Client: My target is a probable Fe(2+)-trafficking protein from Myxococcota: MARNVTCIKLGREAEGLEKPPFKGDLGQRVFDNVSKDAWRMWLEHSKMLINEYRLDLTSEQGQRIWMTELEKYFWGDGSELPPEFQPKG

The starting nanobody is: QVQLQESGGGLVQPGGSLRLSCAASGSVSSLNIMGWYRQAPGKQRELVAAISINGNTNYADSVKGRFTISRDNAKNTVYLQMNSLKPEDTAVYYCTASLVLFEPGYWGQGTQVTVSS

Modelled complex:
């Protein structure tokens, strides 16, 4: 039986991940607050970031950027989105 | 649930070569990094080589120029070609898969590599 979380991205109860996606405080935070559906949305978004920024995920810098963008995606304010995608506010 | 199955380990003389393979199965669709760690008796596990889904690679200094990691994304399989093997390379080699480099999310059972006369 899958577990549910109050998904911070979707704003509702939804099926959560089976385990933290990686160790550490951020991985636990995702496990507690992000649904499977929202996680899939991040993974698709992150593919654009990897390609657009040519991130080297085998490097410390590439990993750090990926983690920073993950945190922004779920817990950042709207000011960090490209202007064309931000709600007017 | 990702399962990793290593193969190709064994006993080899110094200066010899081995090729390790690791096939991933299960929910593999977002594994950014596959790679190899090793652990010699009495030592901590250490990164040997990693390869991203985009083909970027990272090698431990101790294996640069001797080991080559490659990846077949269609088969979800990673390979480690180990040349010019030294006794210091003796260890259990673990295949890994993860979203991020520093903390592999999935580990294989390990395959023993022994470099000895």
């Amino acid at each position: 039986m899958a577990r549910n979380v109050t998904c911070i991205k979707l704003g509702r109860e939804a099926e959560g991940l089976e385990k933290p996606p990686f160790k550490g405080d951020l991985g636990q935070r995702v496990f507690d607050n992000v649904s499977k559906d929202a996680w899939r949305m991040w993974l698709e978004h992150s593919k654009m970031l990897i390609n657009e920024y040519r991130l080297d995920l085998t490097s410390e810098q590439g990993q750090r950027i990926w983690m920073t963008e993950l945190e922004k995606y779920f817990w950042g304010d709207g000011s960090e989105l490209p202007p064309e995608f931000q709600p007017k506010g | 649930q990702v399962q990793l199955q290593e193969s190709g380990g064994g006993l080899v003389q110094p200066g010899g070569s081995l090729r390790l393979s690791c096939a991933a199965s299960g929910s593999v669709s977002s594994l950014n990094i596959m790679g190899w760690y090793r652990q010699a008796p009495g030592k901590q596990r250490e990164l040997v080589a990693a390869i991203s889904i985009n083909g970027n690679t990272n090698y431990a200094d101790s294996v640069k120029g001797r080991f080559t990691i490659s990846r077949d994304n269609a088969k979800n399989t990673v390979y480690l070609q180990m040349n010019s093997l030294k006794p210091e390379d003796t260890a259990v080699y673990y295949c890994t898969a993860s979203l991020v480099l520093f903390e592999p999310g999935y580990w294989g059972q390990g395959t023993q590599v022994t470099v000895s006369s």

Where do they meet?

Consultant: The site combines target helices bearing Ile50, Gln63, Trp66 and Met67 with loops around Phe22 and Leu57. The structures and their scored effects on binding are computed, not measured. Numbering is sequential, not an antibody scheme, and residues are the nanobody's unless marked as the target's.

Client: What does Val100→Glu/Phe102→Arg do? In CDR3, Val100 touches target Phe22, Gln63 and Met67, and Phe102 meets target Glu60.

Consultant: It underperforms in silico, so the start remains our template, the best design so far. No reliable pose emerges; glutamate probably suits those largely nonpolar neighbours poorly.

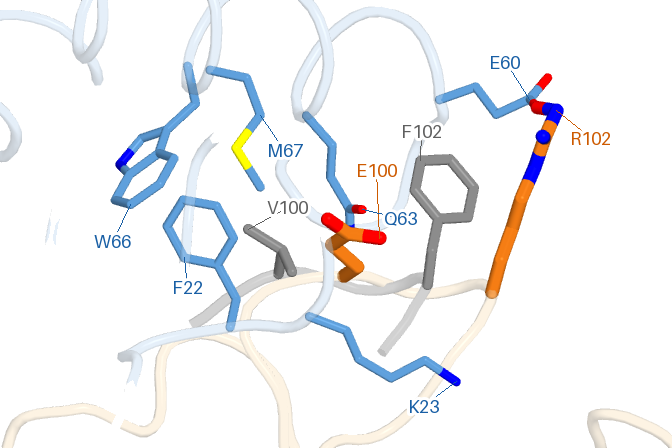
Val100→Glu/Phe102→Arg near target Phe22, Glu60 and Met67, with old side chains gray, new ones orange and target residues blue. Dashes in these pictures mark polar contacts in a single prediction; a bond that most other predictions lack is treated as absent in the text.

Client: And Asn54→Ser/Val100→Lys? Asn54, in CDR2, grazes target Ile50 and Leu55.

Consultant: This variant is inferior by the score and cannot be placed confidently. Burying either charge at 100 may be costly, though neither swap is isolated.

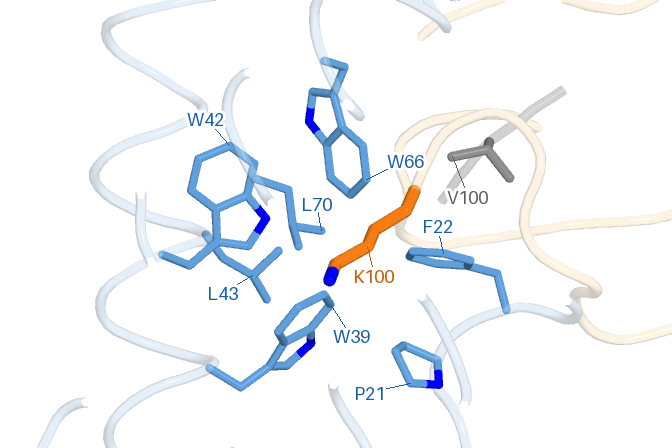
Val100→Lys laid onto the earlier pose, near target Phe22, Trp39 and Trp66.

Client: What about Asn56→Ile/Glu103→Asp? Asn56 rests against target Asp56, and Glu103 against target Lys23.

Consultant: The score is essentially unchanged, and the template stays. Both contacts persist and Asp103 hydrogen-bonds to target Lys23's backbone, perhaps offsetting Thr57's lost bond to target Thr58.

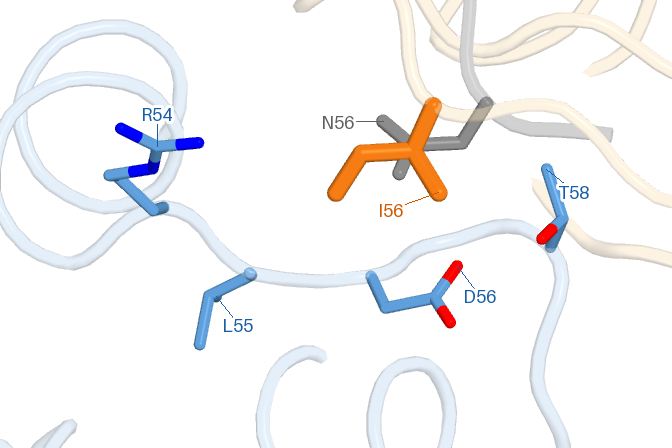
Asn56→Ile beside target Asp56.

Client: And Asn56→Phe/Val100→Leu, at those same target patches around Asp56 and Phe22?

Consultant: The modelled interface improves greatly, making this the template. Phe56 spreads across target Arg54, Leu55 and Asp56, while Leu100 keeps valine's contacts and adds target Trp66. Both plausibly bury more surface, but their contributions cannot be separated.

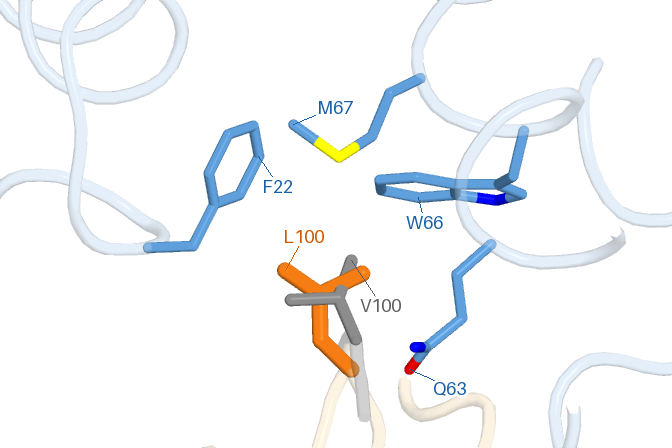
Val100→Leu among target Phe22, Gln63, Trp66 and Met67.

Client: How about Ser30→Gly/Leu101→Asn? Ser30 brushes target Leu43; Leu101 lies against target Thr58, its backbone bonding to target Gln63.

Consultant: It underperforms badly in silico. Gly30 makes no lasting contact, and although Asn101 adds a hydrogen bond to target Thr58, Ser29 and Thr57 lose theirs. An amide may poorly replace nonpolar packing.

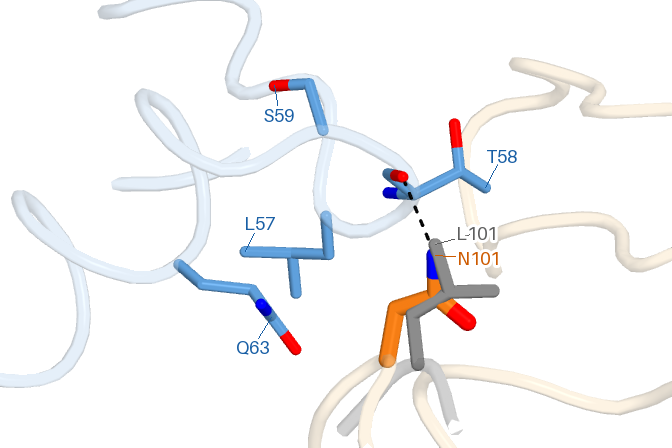
Leu101→Asn beside target Thr58 and Gln63.

Client: And Thr57→Ser/Leu101→Asn? Thr57's backbone bonds to target Thr58.

Consultant: This is also far inferior by the score. Ser57 loses that bond, and Asn101 retains only its backbone bond to target Gln63. The shared asparagine is the likeliest cause.

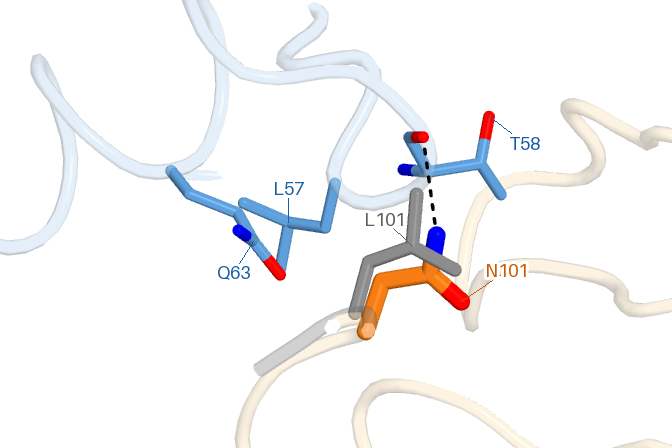
Leu101→Asn near target Leu57, Thr58 and Gln63.

Client: What of Ile33→Thr/Asn54→Lys? Ile33, in CDR1, contacts target Leu57. In this template, Asn54 touches target Ile50 and bonds to target Leu55's backbone.

Consultant: It underperforms severely in silico, with no dependable pose. Threonine may weaken hydrophobic packing, while lysine may be too long for asparagine's bond.

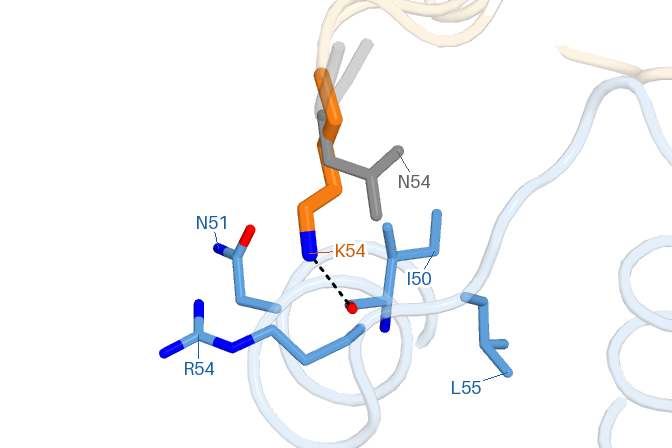
Asn54→Lys near target Ile50, Arg54 and Leu55.

Client: And Ser29→Arg/Glu103→Gly? Ser29's backbone bonds to target Lys47; Glu103 lies along target Phe22 and Lys23, bonding to the latter's backbone.

Consultant: The modelled interface deteriorates sharply. Arg29 forms a salt bridge with target Glu44 but brings positive charge near target Lys47, and Gly103 disengages. Repulsion and lost packing may outweigh the bridge.

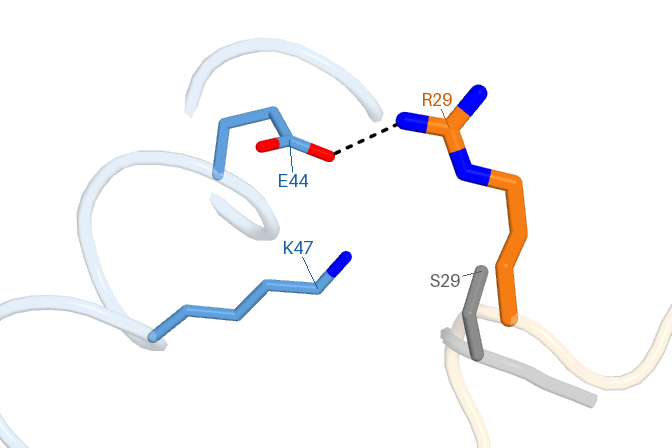
Ser29→Arg near target Glu44 and Lys47.

Client: What about Asn58→Ser/Leu101→Ile/Glu103→Asp? Asn58 bonds to the backbone of target Thr58, which Leu101 also touches.

Consultant: It outperforms the template in silico and replaces it. Ser58 rests on target Thr58, Ile101 adds packing against target Gln63, and Asp103 holds target Lys23. Isoleucine's branching may fit better, though the credit could be shared.

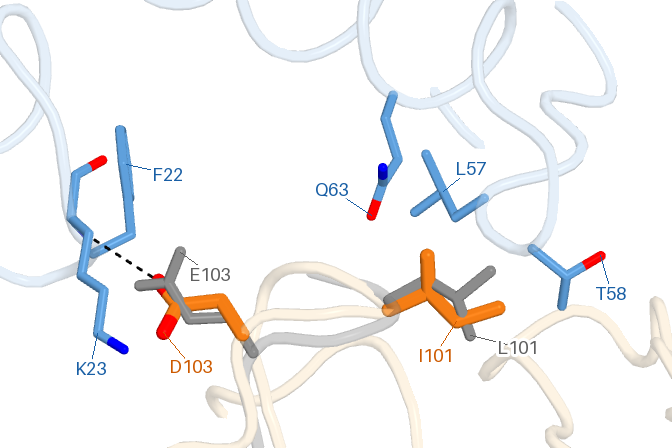
Leu101→Ile/Glu103→Asp with target Lys23, Thr58 and Gln63.

Client: And Asn32→Leu/Ile33→Val? Both original residues touch target Leu57, and Ile33 also reaches target Thr58.

Consultant: By the score, it is far inferior. Leu32 gains target Lys47, Ile50 and Trp66, while Val33 loses target Thr58. Shortening residue 33 may hurt, but the contacts hardly explain so large a drop.

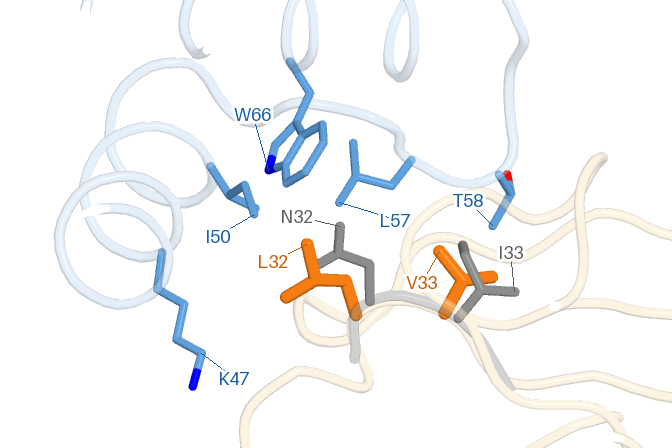
Asn32→Leu/Ile33→Val near target Ile50, Leu57 and Trp66.

Client: How does Ser29→Asp/Ile33→Val/Phe56→Leu fare? These positions meet target Lys47 and the target loop from Arg54 to Thr58.

Consultant: The modelled interface deteriorates markedly. Asp29 keeps the backbone bond, but Val33 only skims the loop and Leu56 reaches just target Asp56. Smaller side chains probably cover this loop less well.

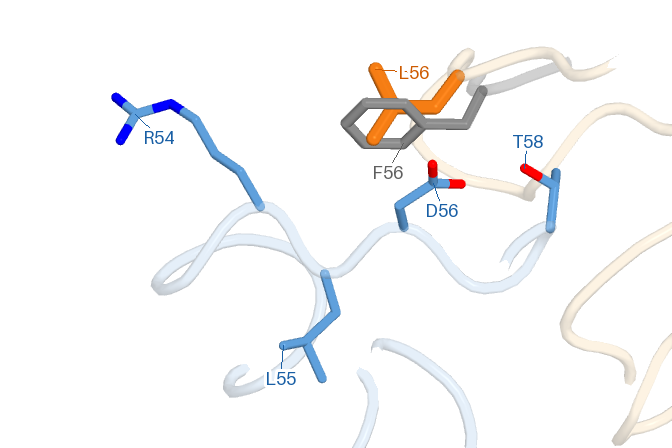
Phe56→Leu beside target Arg54, Leu55 and Asp56.

Client: And Ala50→Ser/Ile101→Leu? Ala50 grazes target Thr58; Ile101 contacts target Thr58 and Gln63.

Consultant: It underperforms heavily in silico. Ser50 remains peripheral, while Leu101 loses packing against target Gln63. That supports a preference for isoleucine, without clearing the serine.

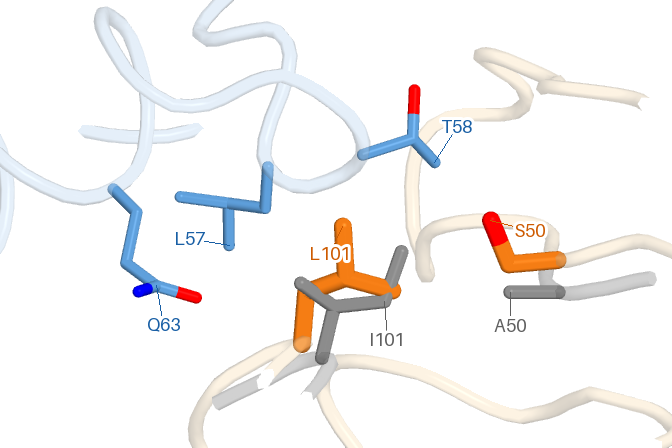
Ala50→Ser/Ile101→Leu near target Thr58 and Gln63.

Client: What happens with Phe56→Arg/Leu99→Pro? Phe56 covers target Arg54 through Asp56, and Leu99 touches target Pro21 and Trp66.

Consultant: The variant is greatly inferior by the score, its placement uncertain. Arginine might repel target Arg54, and proline could distort CDR3.

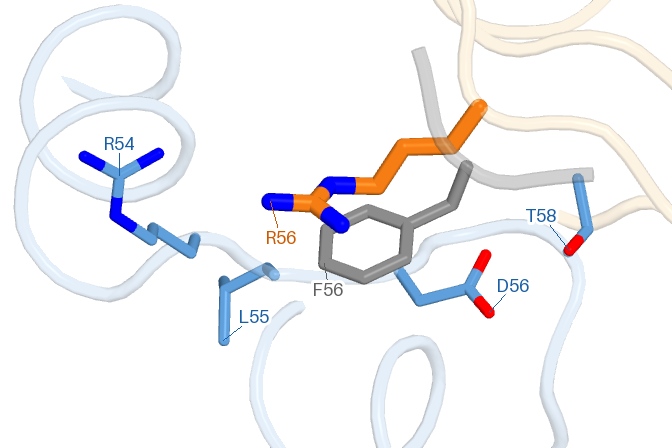
Phe56→Arg near target Arg54 and Asp56.

Client: And Asn54→Trp/Leu100→His? Asn54 bonds to target Leu55; Leu100 sits among target Phe22, Gln63, Trp66 and Met67.

Consultant: In silico it underperforms by a wide margin, yielding no trustworthy pose. Tryptophan may crowd its neighbours, and histidine is probably too polar for leucine's pocket.

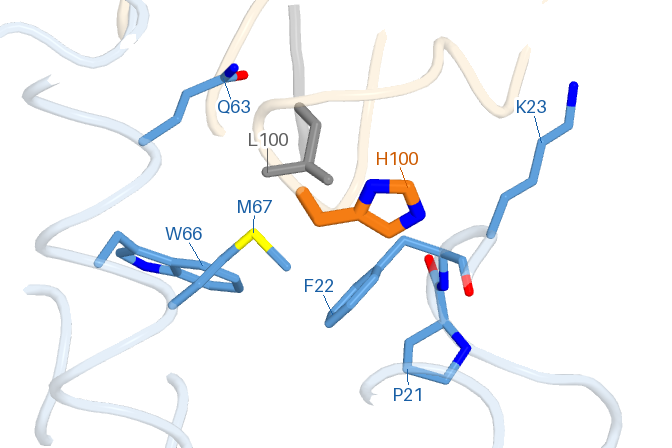
Leu100→His laid onto the earlier pose, near target Phe22, Trp66 and Met67.

Client: What about Thr57→Lys/Leu100→Phe? Leu100 occupies that pocket, while Thr57 now only brushes target Thr58.

Consultant: The modelled interface deteriorates steeply. Lys57 stays marginal and Phe100 keeps leucine's partners, but Leu99, Ile101 and Asp103 each lose packing. The bulkier ring may displace CDR3.

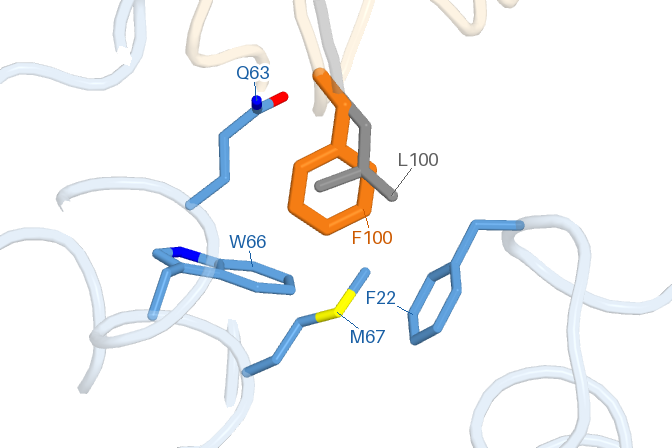
Leu100→Phe among target Phe22, Gln63, Trp66 and Met67.

Client: And Leu31→Val/Asn32→Leu? Leu31 has no consistent contact, and Asn32 touches target Leu57.

Consultant: This variant is superior by the score and becomes the template. Val31 stays off the target, while Leu32 nestles against target Lys47, Ile50, Leu57 and Trp66. That nonpolar packing probably helps, which points to Val33 as the liability in the earlier pairing. Ile33 loses target Thr58 here too, so that contact alone cannot explain the earlier drop.

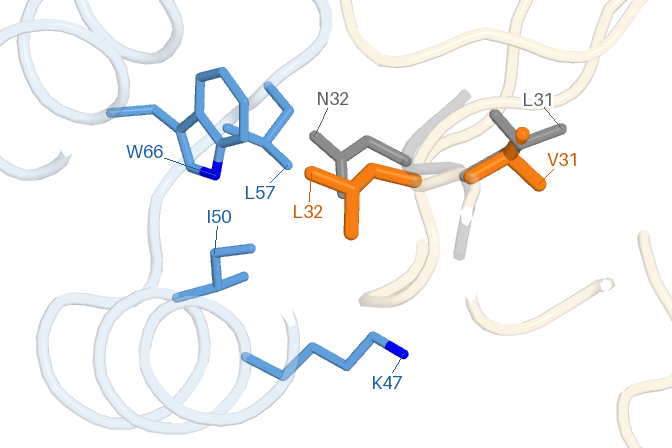
Leu31→Val/Asn32→Leu with target Lys47, Ile50, Leu57 and Trp66.

Client: Which design is best overall?

Consultant: That one, far superior to the start by the score and with a confidently predicted interface: QVQLQESGGGLVQPGGSLRLSCAASGSVSSVLIMGWYRQAPGKQRELVAAISINGFTSYADSVKGRFTISRDNAKNTVYLQMNSLKPEDTAVYYCTASLLIFDPGYWGQGTQVTVSS

It carries Leu31→Val/Asn32→Leu/Asn56→Phe/Asn58→Ser/Val100→Leu/Leu101→Ile/Glu103→Asp.

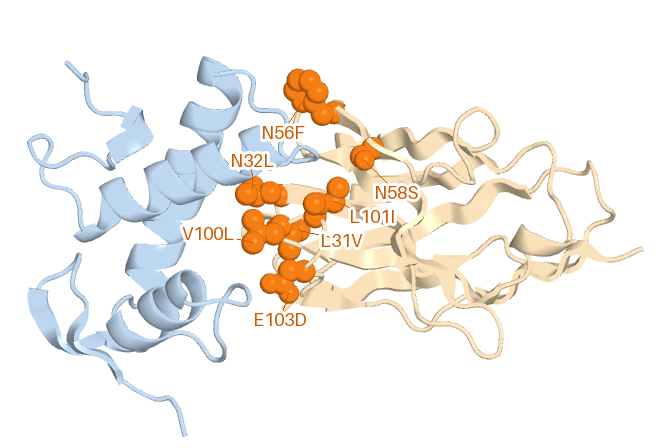
The final complex, with the target pale blue, the nanobody pale orange and changed side chains as orange spheres.

Client: So what does this target want from a binder?

Consultant: The predictions favor closely fitted nonpolar side chains. In CDR3, that means Leu99 by target Pro21, Leu100 among target Phe22, Trp66 and Met67, and Ile101 against target Thr58 and Gln63. Leu32 and Ile33 cover target Leu57, and Phe56 spans the adjoining loop. Compact polar residues, Asn54 and Asp103, bond to the target's backbone.

They disfavor charged or aromatic residues at 100, asparagine at 101, smaller residues at 33 and large ones at 54. Because the swaps come in combinations, each preference remains an inference.